# Varying a minibinder against a PepSY domain-containing protein

The target, a PepSY domain-containing protein from Pseudomonadota: MKHLALILALLASPAWADRADHDRARRALEAGEILPLSEILQAAEAARPGRVIELELERDDGRWIYELELVARDGQLYEMEIDAATGTVLEIEREGDD

The starting minibinder, 93 residues long: GYTVYTRTQKFRTPDKVEVVTVDIYIAKSVTNPDEIIEKILGFAFKKLIMTPDDTSEDDLKKIQTDAIKAFIKKQGLSDKVLDIKVQAKIIPQ

Here is the predicted structure of the unmutated complex.
């Protein structure tokens, strides 16, 4: 009887299932799981010098992803995806190319 | 005189996308506007993340406007950033 109750209590504790996404993002930022935007912008500048005109944060497949739109020094638009936890540039794609 | 710089920030969740666009009016005498713009973006984005999920579109606009203006003043940037204008949209998914 007592051992069954303990097992059920352990199975009932998925800590993150019902939290709002703002709370999840806030906790990730406070815990250092999301890098400050200044570090993300530095990683973007190192990968493709330019001006970031749009940014988006989203959670994809359990990871926080920054998506950036930037105007490069040659005047072309690029879309860049950066792992928010590591600052690793995952993808760079020139916009306007078919 | 001034130059206007427009920057857009988005926070995408499964049920909605919050979109904040900021027009930043920077005095033409400023030689390094990018540094100022990046500071404002960093602050505004953190503020967007910290805003409660149930915030209305109108309240989001007001919160962002008031917070960014206070940040500019606190950073001593009031003579370089002449004005800001904020638009906010919440797009259901």
């Amino acid at each position: 009887m007592k051992h069954l109750a303990l097992i059920l209590a352990l199975l009932a504790s998925p800590a993150w299932a019902d939290r709002a996404d703002h709370d999840r993002a806030r906790r990730a930022l406070e815990a250092g799981e999301i890098l400050p935007l200044s570090e993300i912008l530095q990683a973007a500048e190192a990968a493709r010098p330019g001006r970031v005109i749009e940014l988006e944060l989203e959670r994809d497949d359990g990871r926080w992803i920054y998506e950036l739109e930037l105007v490069a020094r040659d005047g072309q638009l690029y879309e860049m995806e950066i792992d928010a936890a590591t600052g690793t540039v995952l993808e760079i794609e020139r916009e306007g190319d078919d | 005189g001034y130059t206007v710089y427009t920057r857009t920030q988005k926070f995408r969740t499964p049920d909605k996308v919050e979109v904040v666009t900021v027009d930043i009016y920077i005095a033409k005498s400023v030689t390094n506007p990018d540094e100022i713009i990046e500071k404002i973006l960093g602050f505004a984005f953190k503020k967007l993340i910290m805003t409660p999920d149930d915030t209305s579109e109108d309240d989001l606009k007001k919160i962002q406007t008031d917070a960014i203006k206070a940040f500019i003043k606190k950073q001593g940037l009031s003579d370089k950033v002449l004005d800001i204008k904020v638009q906010a949209k919440i797009i259901p998914q």

The site combines a target strand, where I53, L55 and L57 alternate with glutamates, and neighbouring target helices bearing H22, A25, R26 and L29. The binder pairs its first strand with that strand and lays its first helix alongside. All structures and outcomes here are computed, and none is confirmed by experiment.

Every mutation is in the binder and is made on the best design so far, which also serves as the comparison.

## Trial 1

Does T8V with F11L rate as positive, negative or null for affinity?

Result: Strongly negative, by prediction. Beforehand, binder T8 pairs its backbone with target I53 and L55, while binder F11 rests against target D21, H22, A25, L57 and W64. The variant cannot be placed reliably, so contacts neither explain the loss nor single out a mutation. Both are dropped.

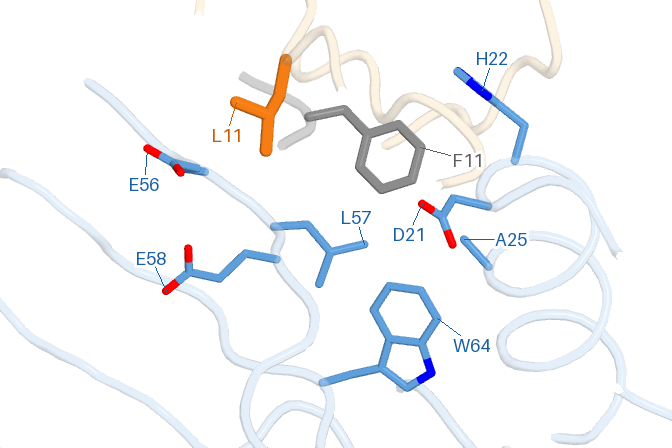
F11L laid onto the earlier pose, with the old side chain gray, the new one orange and target residues, including H22, L57 and W64, blue. These views use one predicted model apiece and draw its polar contacts as dashes; the discussion ignores those that don't recur across predictions.

## Trial 2

How does the variant with E18D and I49V bind compared with the best design so far?

Result: It is predicted to bind more weakly. Shortening binder E18 removes its hydrogen bond to target H22. Binder V49 keeps target A25 but no longer reaches target R26 or L57, and binder T13 leaves target D21. Lost reach is a plausible cause, though either mutation could be responsible. The starting design stays.

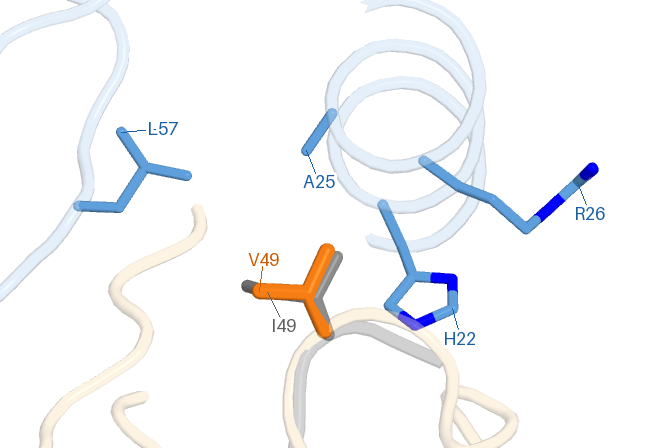
I49V beside target H22, A25, R26 and L57.

## Trial 3

What is the verdict on E38N with K46E?

Result: Favourable, with improved predicted binding. In the binder helix, position 38 touches target L41 and position 46 touches target L29, both before and after. One mutation removes a charge and the other reverses one, but the unchanged contacts leave the gain unexplained. Both are carried forward.

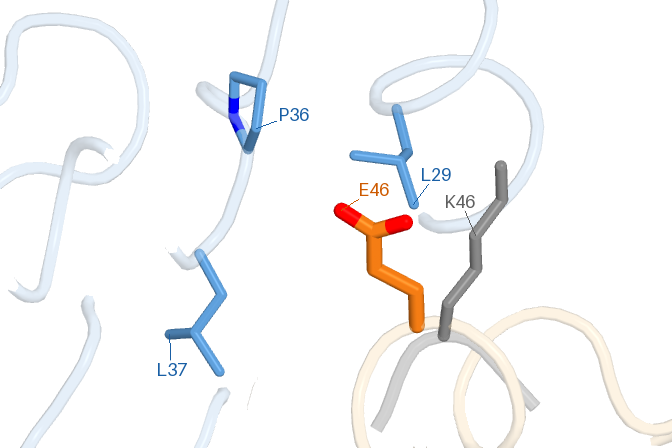
K46E beside target L29, P36 and L37.

## Trial 4

Is D34L with L48Y a good or bad idea for binding?

Result: A bad idea; predicted binding drops sharply. Binder D34 forms a salt bridge with target R51, which leucine cannot do. Binder L48 only grazes target H22, and tyrosine adds bulk there. With no dependable model of the new complex, the cause remains open. Neither mutation is kept.

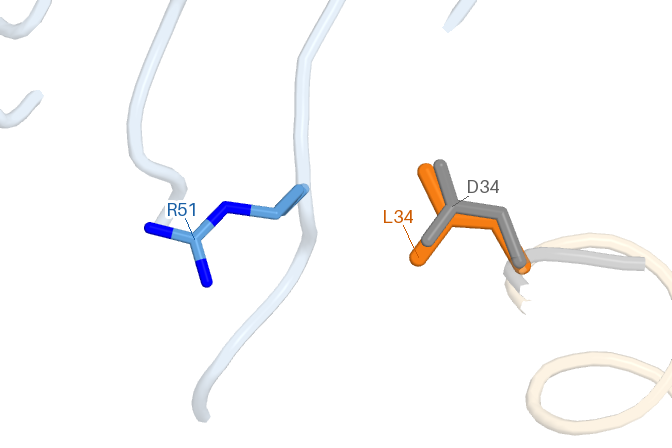
D34L beside target R51.

## Trial 5

Which label fits F45M: beneficial, detrimental or neutral?

Result: Beneficial, by a large predicted margin. From the binder helix, methionine meets the same hydrophobic patch as phenylalanine: target L37, L55, L57 and Y66. Nearby, binder L41 now reaches target V52, and binder E46 touches target L37 and hydrogen-bonds to its backbone. A flexible chain may let the helix settle better than a rigid ring does. F45M is carried forward.

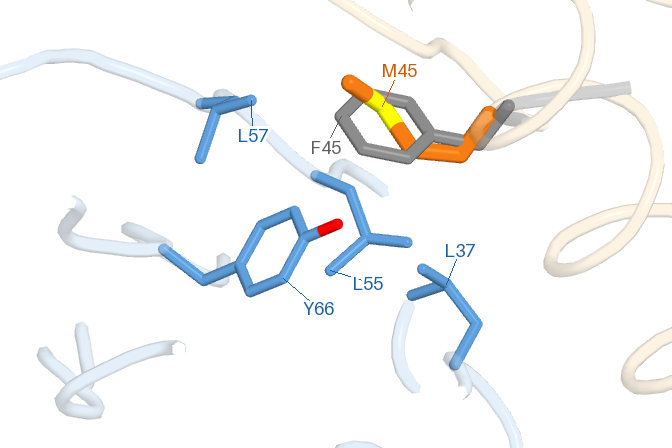
F45M among target L37, L55, L57 and Y66.

## Trial 6

Does Q9M with E18N compromise binding?

Result: No, predicted binding is about the same. Binder M9 makes fuller contact with target L55, while binder N18 loses the hydrogen bond to target H22. Binder D53 gains one to that histidine, but binder L41 and E46 release target V52 and L37, respectively. Gains and losses may cancel. Neither mutation is kept.

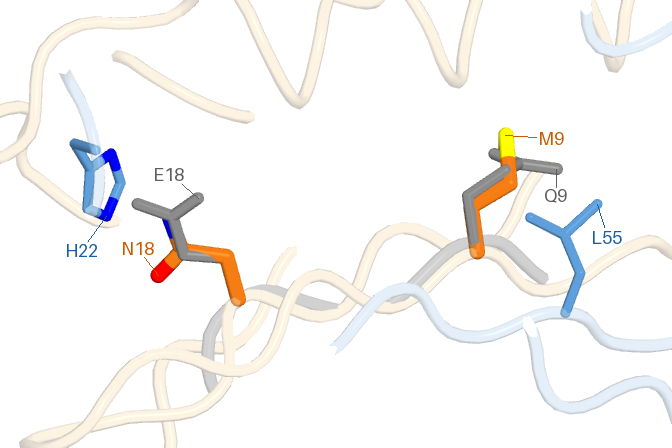
E18N and Q9M with target H22 and L55.

## Trial 7

Is E46R with D53N positive, negative or null for affinity?

Result: Negative, as modelled. Binder R46 keeps target L29 but loses target L37, including the backbone hydrogen bond. In the binder loop, N53 keeps target H22 and loses target R19. Binder L41 and M45 also shed contacts, suggesting a less snug helix, although neither mutation is isolated. Both are dropped.

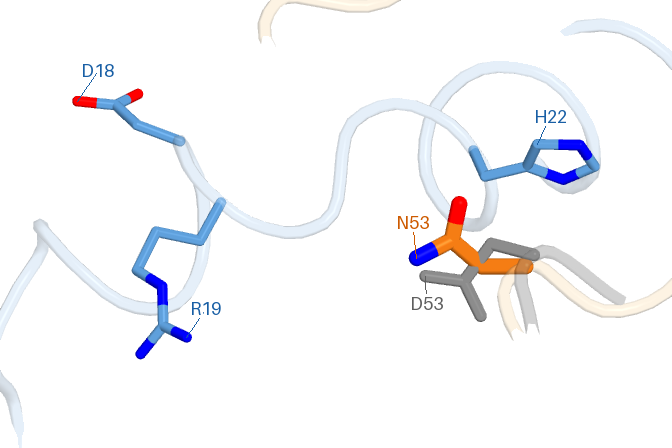
D53N near target D18, R19 and H22.

## Trial 8

How does binding with M45F and D53S compare with that of the best design so far?

Result: It is predicted to be weaker. Binder F45 loses target L37, binder L41 leaves target V52, and binder E46 loses its hydrogen bond. Binder S53 touches target D18 and H22 without aspartate's like charge near the former. Since trial 5 isolates position 45, the returning ring is the likelier cause. Neither mutation is kept.

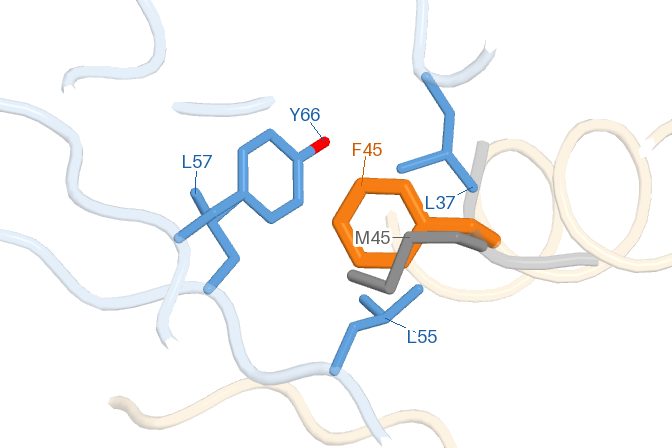
M45F among target L37, L55, L57 and Y66.

## Trial 9

What is the verdict on R7V with F11L?

Result: Favourable; computed binding improves. Binder V7 gives up a hydrogen bond to the backbone of target V52, while binder L11 retains target H22, A25 and L57. Binder Y5 and I37 now meet target R51, perhaps because removing arginine frees room beside it. F11L also appears in trial 1, so its effect may depend on the surrounding sequence. Both mutations are carried forward.

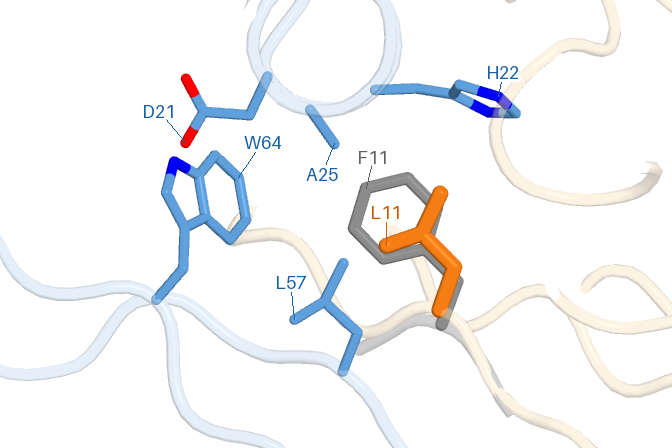
F11L near target D21, H22, A25, L57 and W64.

## Trial 10

Is T8Y with D15W a good or bad idea?

Result: Neither, really; predicted binding holds steady. Binder Y8 preserves the backbone pairing with target I53 and L55 and adds contact with target E54. In the binder loop, W15 reaches target R19, where aspartate has no lasting partner. The added surface appears to matter little, and neither mutation is kept.

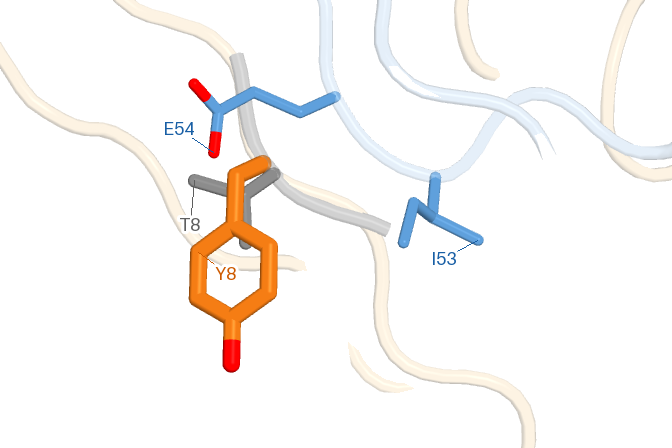
T8Y beside target I53 and E54.

## Trial 11

Is Q9N with D53N beneficial, detrimental or neutral?

Result: Neutral, by prediction. Either amide at binder position 9 only brushes target L55. Binder N53 stays against target H22, shedding both a charge repulsion and a backbone hydrogen bond with target D23, which may offset each other. Neither mutation is kept.

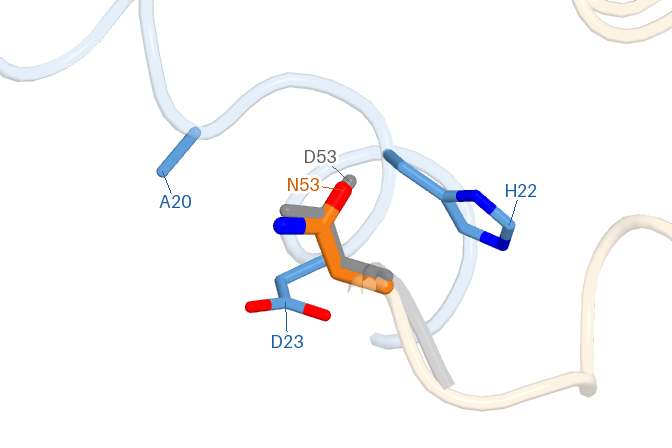
D53N near target A20, H22 and D23.

## Trial 12

Does D34N with T51I compromise binding?

Result: No, modelled binding is essentially intact. Binder N34 loses the salt bridge to target R51, and binder N38 loses hydrogen bonds to the backbone of target G50 and V52, so these links seem dispensable. Binder position 51 bonds to target H22 through its backbone, which isoleucine preserves. Both mutations are set aside.

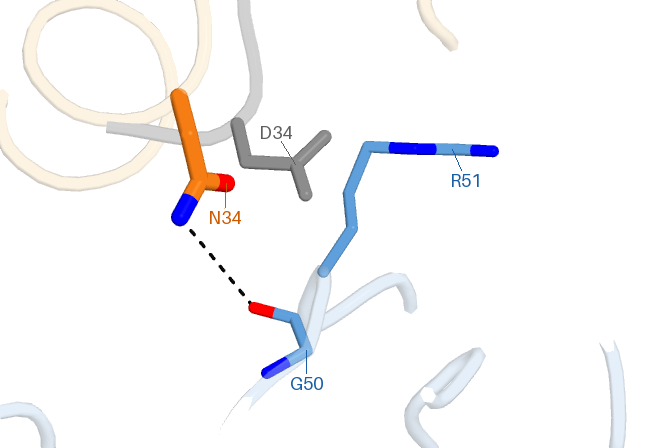
D34N beside target G50 and R51.

## Trial 13

Does T6W with D34K rate as positive, negative or null?

Result: Most likely null for predicted affinity. Binder W6, like threonine, only skims target I53. Binder K34 trades the salt bridge with target R51 for one with target E45 and hydrogen-bonds to the backbone of target G50. Having both charges nearby may make the reversal tolerable. Neither mutation is kept.

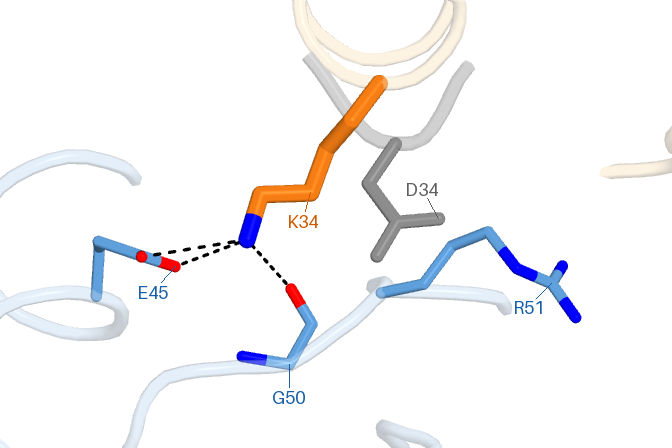
D34K with target E45, G50 and R51.

## Trial 14

How does the variant with R12M and L41V bind relative to the best design so far?

Result: It is expected to bind about as well. Binder M12 loses the salt bridges to target E56 and E58 but still lies against them and pairs with the backbone of target L57. Binder V41 keeps target L55 and loses target V52. Backbone pairing may matter more than charge at binder position 12. Neither mutation is kept.

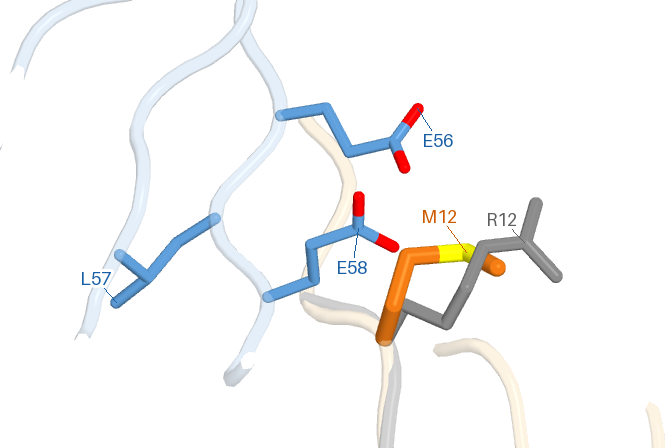
R12M beside target E56, L57 and E58.

## Trial 15

What is the verdict on N38S?

Result: Neutral, with predicted binding little changed. Binder N38 hydrogen-bonds to the backbone of target G50 and V52, whereas the shorter serine merely grazes target L41. New packing, including binder I49 against target R26, may compensate. The binder keeps N38.

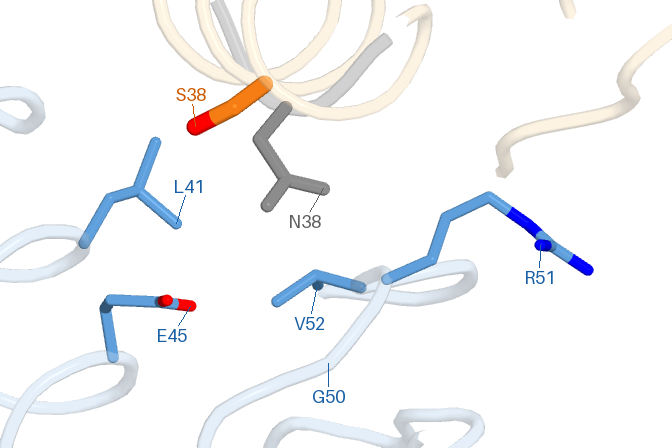
N38S near target L41, G50 and V52.

## Trial 16

Is Y5L with T8I a good or bad idea for binding?

Result: Neither; computed binding stays level. Binder L5 takes over tyrosine's contact with target R51. Binder I8 maintains the strand pairing and touches target E54. Tolerance of isoleucine suggests that losing threonine's hydroxyl does not by itself explain trial 1. Both mutations are set aside.

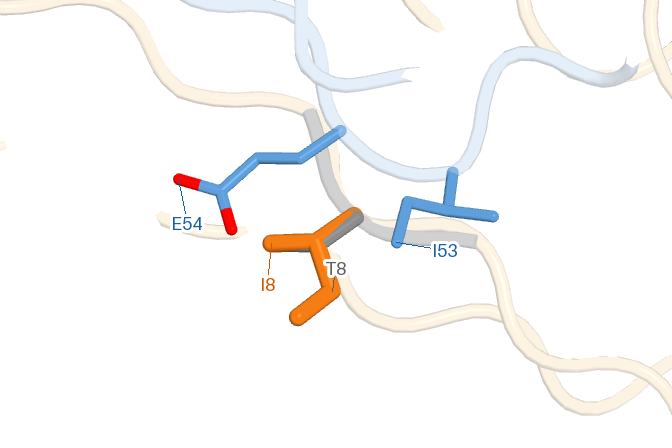
T8I beside target I53 and E54.

## Trial 17

Which label suits K10H: beneficial, detrimental or neutral?

Result: Neutral, as predicted. Binder H10 replaces the salt bridge to target E54 with a hydrogen bond, still touches target E56, and retains backbone pairing with target L55 and L57. A polar contact seems sufficient here. The binder keeps K10.

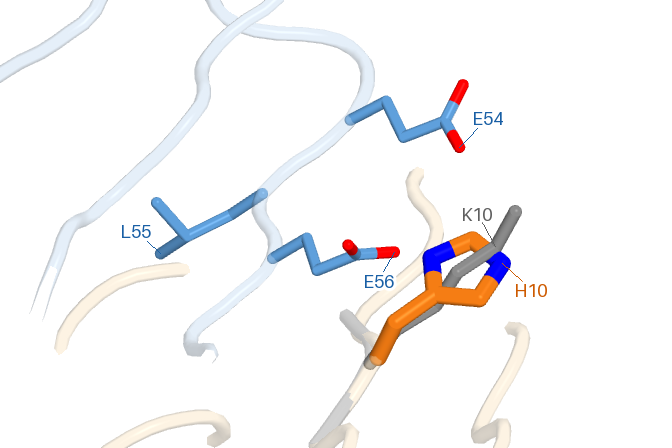
K10H beside target E54, L55 and E56.

## Trial 18

Does R12V with P52H compromise binding?

Result: No, predicted binding is much the same. Like methionine, binder V12 forfeits the salt bridges to target E56 and E58 while preserving packing and backbone pairing. Binder H52 hydrogen-bonds to target R26, whereas proline only brushes target H22. The exchange brings no net gain, and neither mutation is kept.

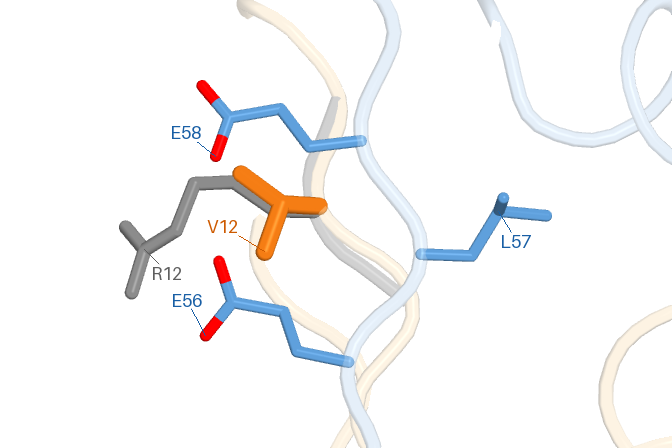
R12V beside target E56, L57 and E58.

## What the target wants from a binder

The best design overall carries R7V, F11L, E38N, F45M and K46E, and is predicted to bind far better than the start.

Its sequence: GYTVYTVTQKLRTPDKVEVVTVDIYIAKSVTNPDEIINKILGFAMEKLIMTPDDTSEDDLKKIQTDAIKAFIKKQGLSDKVLDIKVQAKIIPQ

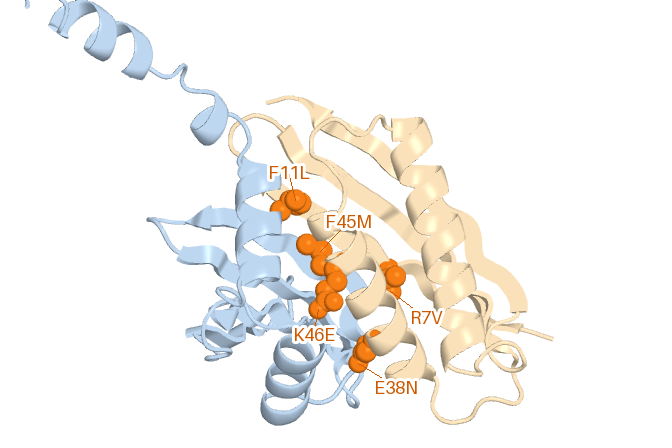
The final complex, with the target pale blue, the binder pale orange and side chains that differ from the start as orange spheres.

The predictions favour a binder strand whose positions 8, 10 and 12 pair through the backbone with target I53, L55 and L57. Several side chains fit at these positions, and their salt bridges appear replaceable. At binder position 11, leucine suffices against target H22, A25 and L57 in the final design, where it accompanies binder V7.

In the binder helix, the clearest preference is methionine over phenylalanine at position 45, facing target L37, L55, L57 and Y66. Hydrophobic binder L41, I49 and M50 extend that surface, and binder E46 bonds to the backbone of target L37. Binder E18 and the binder backbone at positions 48, 49 and 51 hydrogen-bond to target H22. Binder positions 34 and 38 accept more than one polar side chain.

Besides phenylalanine at position 45, the predictions disfavour shortening binder E18 and I49 together, E46R with D53N, and especially D34L with L48Y or T8V with F11L. These warnings apply to the pairs, since their members are never tested alone.